Tryptophan, appearing twice near the end of the target chain, is the most distinctive residue of this largely hydrophobic site on a bacterial short-chain dehydrogenase. The binder is a 79-residue minibinder. All structures and binding effects here are computed, and none is measured.

Target sequence: MKEFKGRVAVVTGAASGIGRGMAATFVAAGMKVVLSDIEAPALEETTGALRAAGADVHAVRTDVSKPDQVDDLAKQTLSKYGAVHVLCNNAGILVGGITGWKSSLADWQ

Starting binder: DEYEEALEQGLRNAGSFDDSDEKIVFVVFRSPDDPDRVIIFVLEPDGKIRKVDVPEEEVGVALFKDPDDLPQVTEEDFQ

Predicted complex (target, then binder):
Amino acid sequence: MKEFKGRVAVVTGAASGIGRGMAATFVAAGMKVVLSDIEAPALEETTGALRAAGADVHAVRTDVSKPDQVDDLAKQTLSKYGAVHVLCNNAGILVGGITGWKSSLADWQ
Amino acid sequence: DEYEEALEQGLRNAGSFDDSDEKIVFVVFRSPDDPDRVIIFVLEPDGKIRKVDVPEEEVGVALFKDPDDLPQVTEEDFQ
């Protein structure tokens, strides 16, 4: 997929750092962006700034270490924008209990 | 290694979006070898996983690269 304009991106860890930069980049490409972060005040500030600049954005406070919250993020994204074309995972890493990437790749396929 | 854990988390999170149409997944984290560099795993709808290692200021450009121009991740990348 090389045509991003009008498509939907989800960015986790979007309130600061690399994630904020990626969200801004997707906005500049004409995407609708759902911003997700656990830090609610920073998330609202980032989302508000993008929206004030004319971006079509939506904020969802999410702890990505909690699968039910990631499910809710997906549900809200579909409810708001109808699709997910790009998912950008920038949030922290869980330690322990994680299956190997080969097993997860099989599930992905 | 941190690469494996980041990729695993990204794949698990992408599983919550399985009901979406074909999508591209990026898993993004700061390089453990150089704090000014960022590693991006690009997960294609066809199941291929590619890796990009760029300076932080180039992350935006890297997101739009043609995946066919990127090296595919192999088991040796995690040994």
């Amino acid at each position: 997929m090389k045509e991003f304009k009008g498509r939907v991106a989800v960015v986790t860890g979007a309130a600061s750092g690399i994630g904020r930069g990626m969200a801004a980049t997707f906005v500049a490409a004409g995407m609708k962006v759902v911003l997700s972060d656990i830090e609610a005040p920073a998330l609202e500030e980032t989302t508000g700034a993008l929206r004030a600049a004319g971006a079509d954005v939506h904020a969802v406070r999410t702890d990505v270490s909690k699968p039910d919250q990631v499910d809710d993020l997906a549900k809200q994204t579909l409810s708001k924008y109808g699709a997910v074309h790009v998912l950008c995972n920038n949030a922290g890493i869980l330690v322990g209990g994680i299956t190997g990437w080969k097993s997860s790749l099989a599930d992905w396929q | 290694d941190e690469y494996e854990e980041a990729l695993e988390q990204g794949l698990r999170n992408a599983g919550s979006f399985d009901d979406s149409d074909e999508k591209i997944v990026f898993v993004v984290f700061r390089s453990p070898d150089d704090p000014d560099r960022v590693i991006i795993f690009v997960l294609e709808p066809d199941g291929k996983i590619r890796k990009v290692d760029v300076p932080e200021e180039e992350v935006g450009v890297a997101l739009f690269k043609d995946p066919d121009d990127l090296p595919q991740v192999t088991e040796e990348d995690f040994q």

At the start, the binder's first strand pairs with the target backbone from His85 to Asn89, flanked by two binder helices. Each round makes substitutions in the reference, meaning the best design so far. Substituted residues belong to the binder, and their contact partners to the target.

Round 1 puts arginine in place of Ser16, which touches Val70 and hydrogen-bonds to Asp71, and phenylalanine in place of Lys23, which rests on Val84 and His85. The prediction: a better binder, which becomes the reference. In a shifted pose, Arg16 forms a salt bridge with Asp71, and Phe23 extends its reach to Val86 and Leu87. A positive charge suits the acid and a ring suits the hydrophobic strand, so either could be responsible.

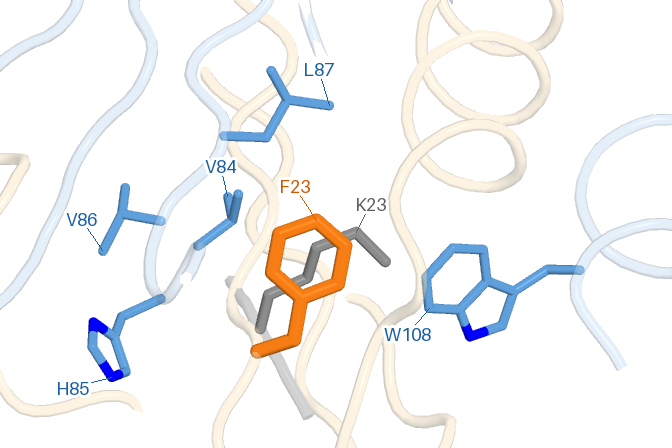
Phenylalanine in place of Lys23 near target Val84, His85, Val86 and Leu87, with the old side chain gray, the new one orange and target residues blue. Here and below, any dashes link polar atoms that lie close in one sampled model; the text goes by what most predictions agree on, which may be fewer bonds.

Round 2 tries phenylalanine in place of Arg16 and alanine in place of Glu22, residues that form salt bridges with Asp71 and Arg7 respectively. Carrying both, the binder is predicted to bind worse than the reference. The pose moves, Phe16 finds no lasting partner, and Ala22 only grazes His85. Losing two charge pairs is the likely cost.

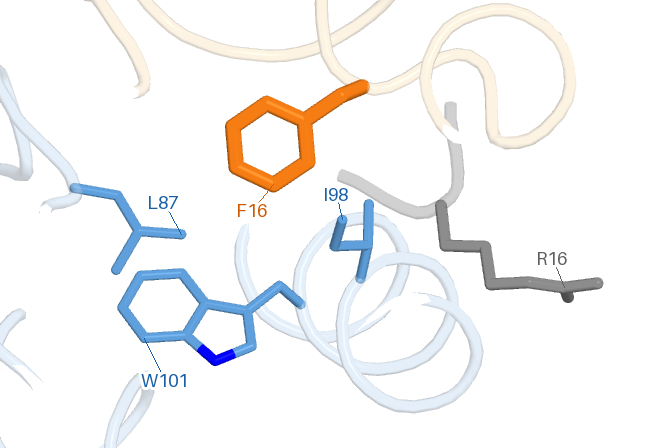
Phenylalanine in place of Arg16, old binder overlaid on the new pose, with target Leu87, Ile98 and Trp101.

Round 3 has isoleucine in place of Val28, which lies against Met22 and pairs with the Asn89 backbone, and tyrosine in place of Glu75, which brushes Lys102 and Leu105. The variant is expected to fall short of the reference. Ile28 adds Cys88 and Tyr75 settles against Lys102 and Leu105, but the pose shifts and binder Ile24 leaves Phe4. The bulkier side chains may disturb the wider fit.

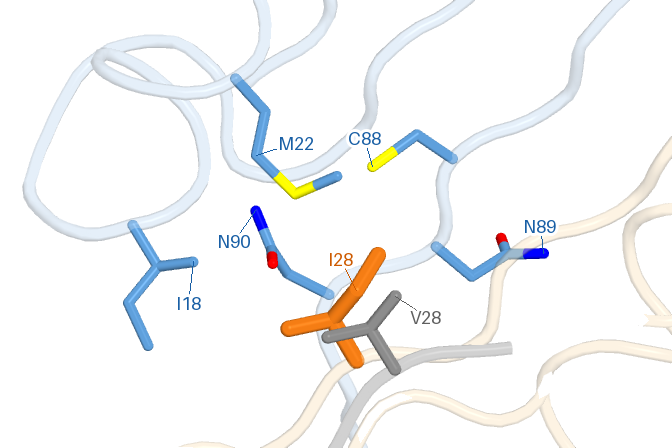
Isoleucine in place of Val28, with target Met22, Cys88 and Asn89.

Round 4 uses alanine in place of Glu5, which has no steady partner. The computed result: essentially no change in binding, so the reference stays. Ala5 skims Ile93 in a shifted pose, and the position seems to contribute little.

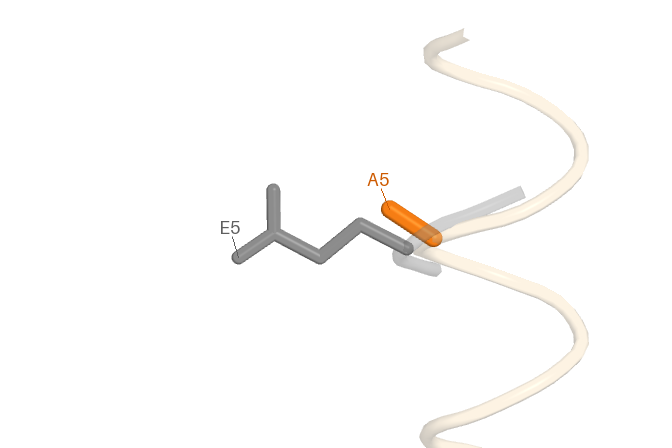
Alanine in place of Glu5, old binder overlaid on the new pose, with no target residue close enough to draw.

Round 5 puts leucine in place of Phe26, which contacts Val86, Cys88 and the target's own Phe26, and glutamate in place of Pro32, which touches Val95. With these, the modelled binder binds worse than the reference. Glu32 still meets Val95 and Leu26 keeps the strand pairing, but the contact with target Phe26 disappears. That lost aromatic pairing is a plausible cause.

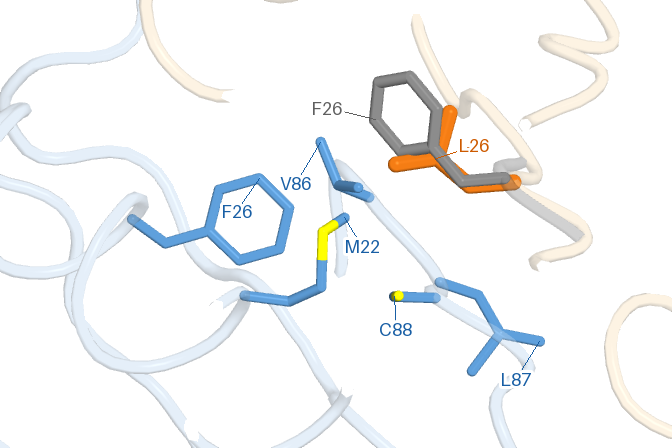
Leucine in place of Phe26, with target Phe26, Val86 and Cys88.

Round 6 combines arginine in place of Glu4, which grazes Ile98, Gly100 and Lys102, with leucine in place of Phe78, which rests on Trp101 and Leu105. The variant is expected to roughly equal the reference and is not kept. The pose shifts and neither new residue holds a contact, suggesting that this reference depends little on either position.

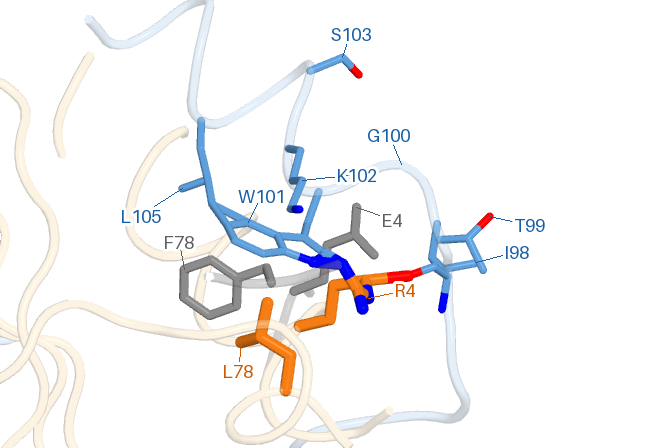
Arginine in place of Glu4 and leucine in place of Phe78, with target Trp101, Lys102 and Leu105.

Round 7 tests histidine in place of Glu8, which hydrogen-bonds to Ser104, and phenylalanine in place of Lys65, which just reaches Met1. The prediction: a far worse binder. No reliable pose emerges, so there are no new contacts to explain the drop.

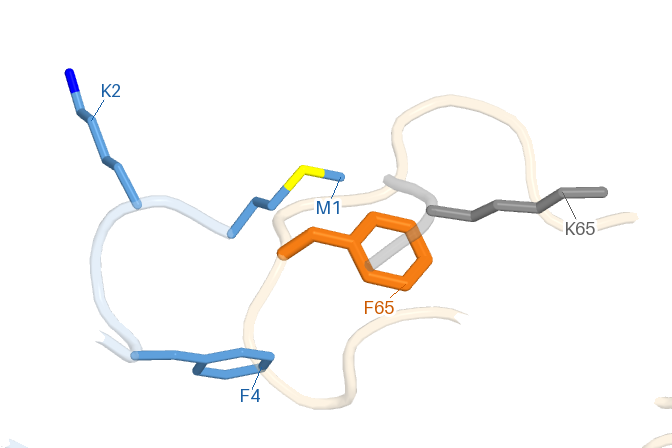
Phenylalanine in place of Lys65, variant overlaid on the earlier pose, with target Met1, Lys2 and Phe4.

Round 8 puts isoleucine in place of Asn13, which touches Val70 and hydrogen-bonds to Asn89. Carrying it, the binder is predicted to bind better, and it becomes the reference. The pose adjusts, Ile13 sits against Val64 and Asn89, and the backbone of binder Gly10 picks up a hydrogen bond to Asn89. A compact hydrophobic side chain probably suits this spot, with the backbone supplying the polar partner.

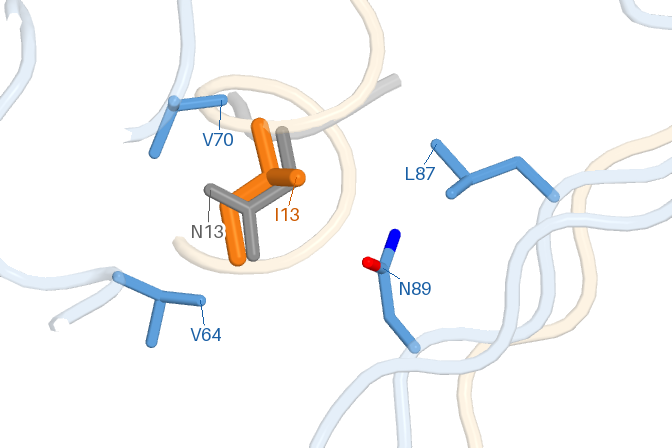
Isoleucine in place of Asn13, with target Val64, Val70, Leu87 and Asn89.

Round 9 tries tyrosine in place of Phe29, which lightly touches Ile93. The variant is expected to match the reference, which stays. Tyr29 makes no steady contact, so the added hydroxyl apparently has little to offer.

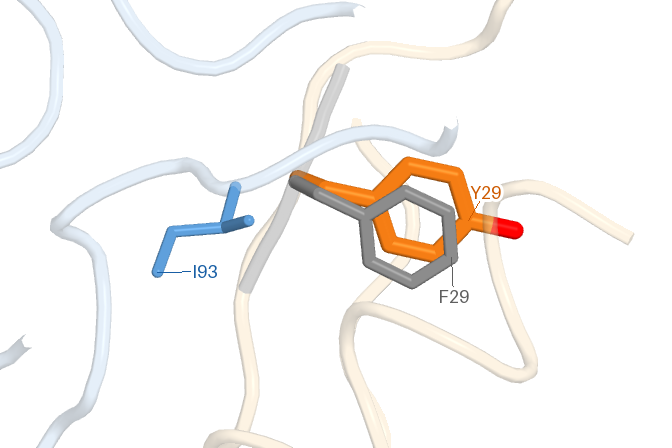
Tyrosine in place of Phe29, with target Ile93.

Round 10 has arginine in place of Phe26, whose ring lies against target Phe26, Val86 and Cys88. The computed result: a worse binder. Like leucine, arginine preserves the backbone pairing and the Val86 and Cys88 contacts but misses target Phe26. This lone substitution strengthens the case for an aromatic ring here.

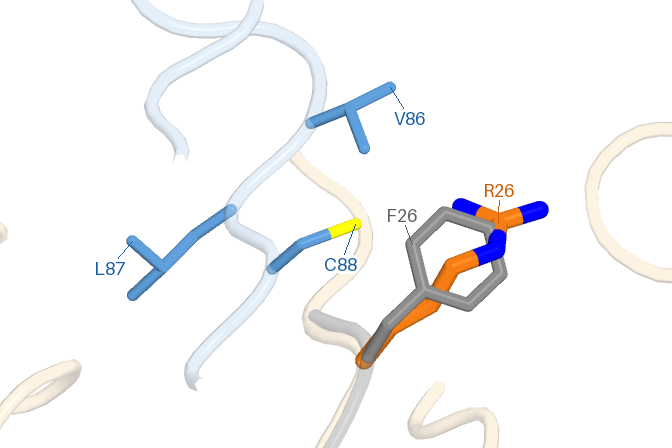
Arginine in place of Phe26, old binder overlaid on the new pose, with target Val86, Leu87 and Cys88.

Round 11 puts threonine in place of Asp18 and isoleucine in place of Leu43, neither of which has a steady partner. With both, the modelled binder binds far better and becomes the reference. Thr18 remains unengaged, while Ile43 meets Trp108. Binder Leu11 also gains Ser104 and Leu105, and binder Glu4 gains Trp101. Closer packing along this tryptophan-bearing helix may explain the gain, though neither substitution is tested alone.

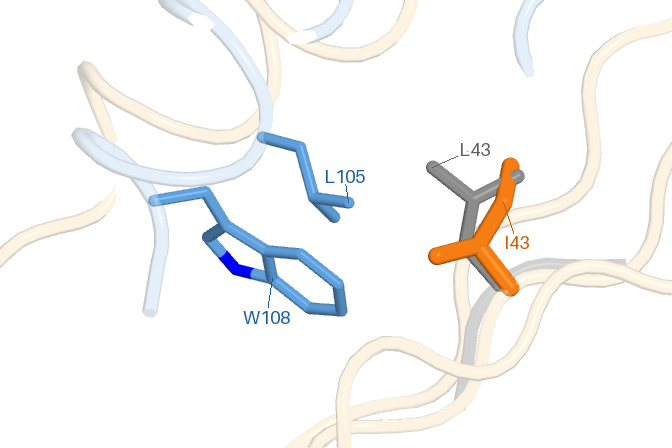
Isoleucine in place of Leu43, old binder overlaid on the new pose, with target Leu105 and Trp108.

Round 12 pairs arginine in place of Glu4, now resting on Trp101, with leucine in place of Phe17, which nestles among Val10, Leu73, Ala74, Val84 and Leu87. The variant is expected to fall far short of the reference. Leu17 loses Val84, and both Arg4 and binder Leu7 are off Trp101. Arg4 was tolerated earlier, which points toward an underfilled pocket at position 17, but Glu4 now has more to lose.

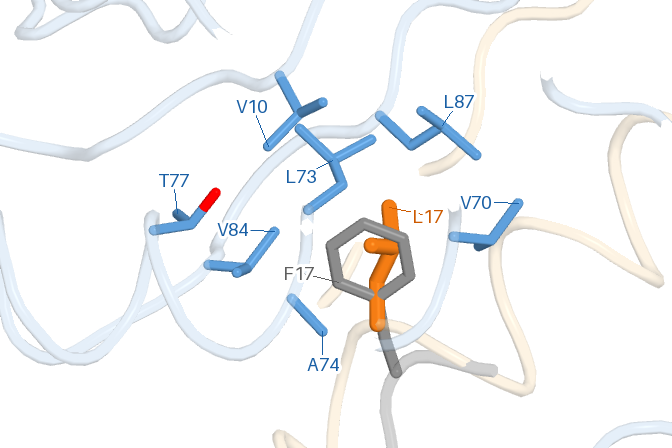
Leucine in place of Phe17, with target Val10, Leu73, Ala74, Val84 and Leu87.

Round 13 uses alanine in place of Glu5, which brushes Leu94, Gly96 and Ile98, and leucine in place of Val59, which contacts Met22. The prediction: no clear change in binding, and the reference stays. Ala5 has no steady partner and Leu59 keeps Met22, which seems to accept either aliphatic side chain.

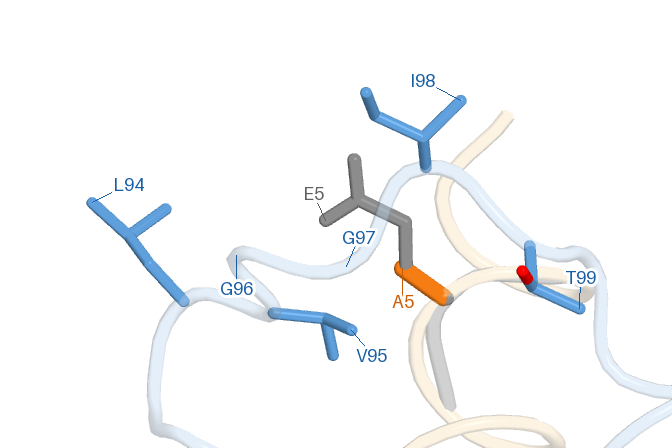
Alanine in place of Glu5, with target Leu94, Gly96 and Ile98.

Round 14 puts glutamine in place of Tyr3, which makes no lasting target contact. Carrying it, the binder is predicted to bind worse than the reference. Gln3 is equally unengaged, yet binder Glu8 loses Gly100 and Trp101, and binder Phe64 loses target Phe26. The effect looks indirect, perhaps through how the first helix is supported.

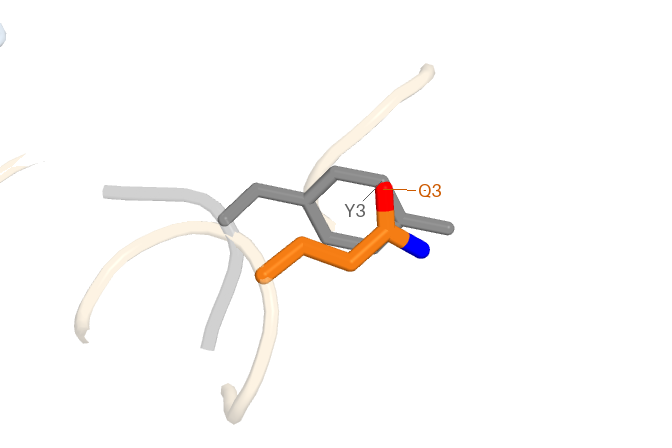
Glutamine in place of Tyr3, with no target residue close enough to draw.

Round 15 tries methionine in place of Phe23, which spans Val84, His85, Leu87 and Trp108, and proline in place of Leu63, which touches Met22 and target Phe26. The variant is expected to fall short of the reference. In a shifted pose, Met23 misses Trp108 and Pro63 retains only Met22. Both give up an aromatic partner, and proline may also distort the binder's second helix.

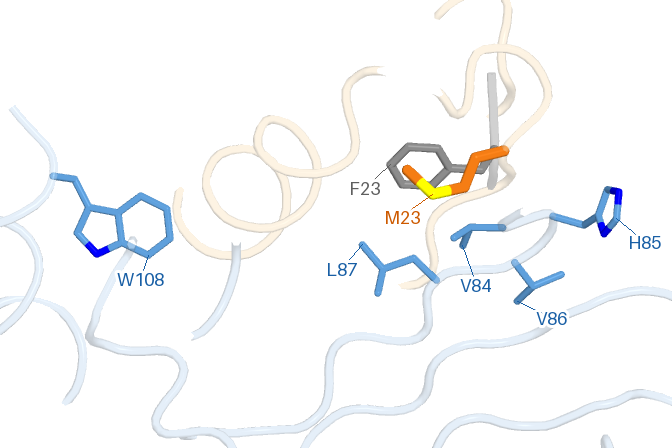
Methionine in place of Phe23, with target Val84, His85, Leu87 and Trp108.

Round 16 has leucine in place of Val25, which meets Trp108, and leucine in place of Val59, which meets Met22. The computed result: about the same binding, so neither is kept. Both contacts survive and Leu25 adds Leu87. There seems to be room for the extra carbon, but little reward.

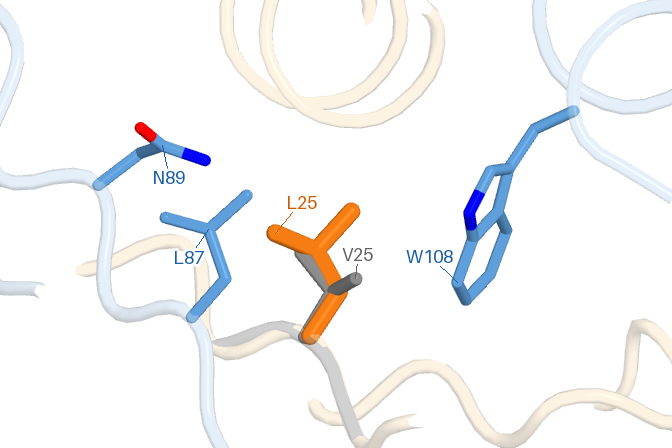
Leucine in place of Val25, with target Leu87, Asn89 and Trp108.

Round 17 tests phenylalanine in place of Ile13, which sits against Val64 and Asn89, and leucine in place of Glu44, which grazes Trp108. With these, the modelled binder binds far worse than the reference. Leu44 holds no contact. Phe13 adds Thr12, Val70 and Leu87, but the pose shifts and binder Glu4 and Leu7 leave Trp101. The ring may be too large and displace its helix, although Leu44 could share the blame.

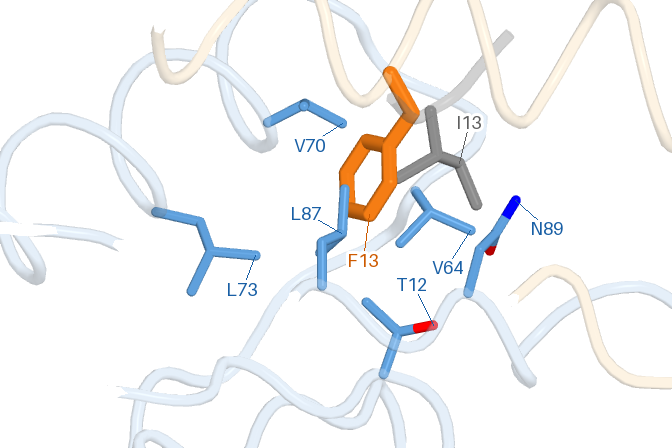
Phenylalanine in place of Ile13, with target Thr12, Val64, Val70, Leu87 and Asn89.

Round 18 puts tyrosine in place of Phe17, the occupant of the hydrophobic pocket, and glutamine in place of Glu75, now salt-bridged to Lys102. The variant is expected to fall far short of the reference. Tyr17 loses Val10, Leu73 and Leu87, and Gln75 loses the bridge. A hydroxyl probably fits this nonpolar pocket poorly, though the missing charge may also count.

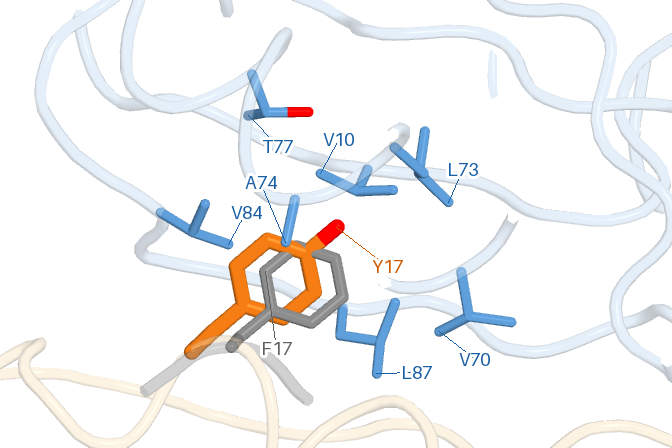
Tyrosine in place of Phe17, with target Val10, Leu73, Ala74, Val84 and Leu87.

The best design is the round 11 variant, carrying Ile13, Arg16, Thr18, Phe23 and Ile43. It is predicted to bind far better than the start, with a confidently modelled interface.

Its sequence: DEYEEALEQGLRIAGRFTDSDEFIVFVVFRSPDDPDRVIIFVIEPDGKIRKVDVPEEEVGVALFKDPDDLPQVTEEDFQ

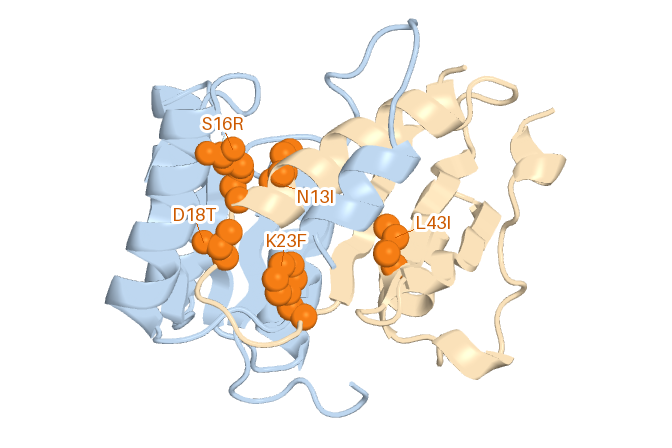
The final complex, with the target pale blue, the binder pale orange and side chains that differ from the start as orange spheres.

The predictions favor a binder strand paired with the target backbone from His85 to Ala91, surrounded by well-fitted hydrophobic side chains. They favor phenylalanine at binder position 17 for the pocket around Val10 and Leu73, at 23 between Val84 and Trp108, and at 26 against target Phe26. Isoleucine suits position 13, beside Val64, while binder Leu11 and Ile43 cover Trp108. Binder Arg16 and Glu75 complement target Asp71 and Lys102. The clearest evidence, from single substitutions, supports binder Ile13, Phe26 and the indirectly acting Tyr3.

Binder positions 5, 25, 29 and 59 tolerate the modest changes tried. The predictions argue against losing the ring at 26 and, less certainly, against a smaller or more polar residue at 17, a bulky one at 13, proline in the second helix, and removal of the salt bridges. Added local contacts are a poor guide when the rest of the binder slips out of place.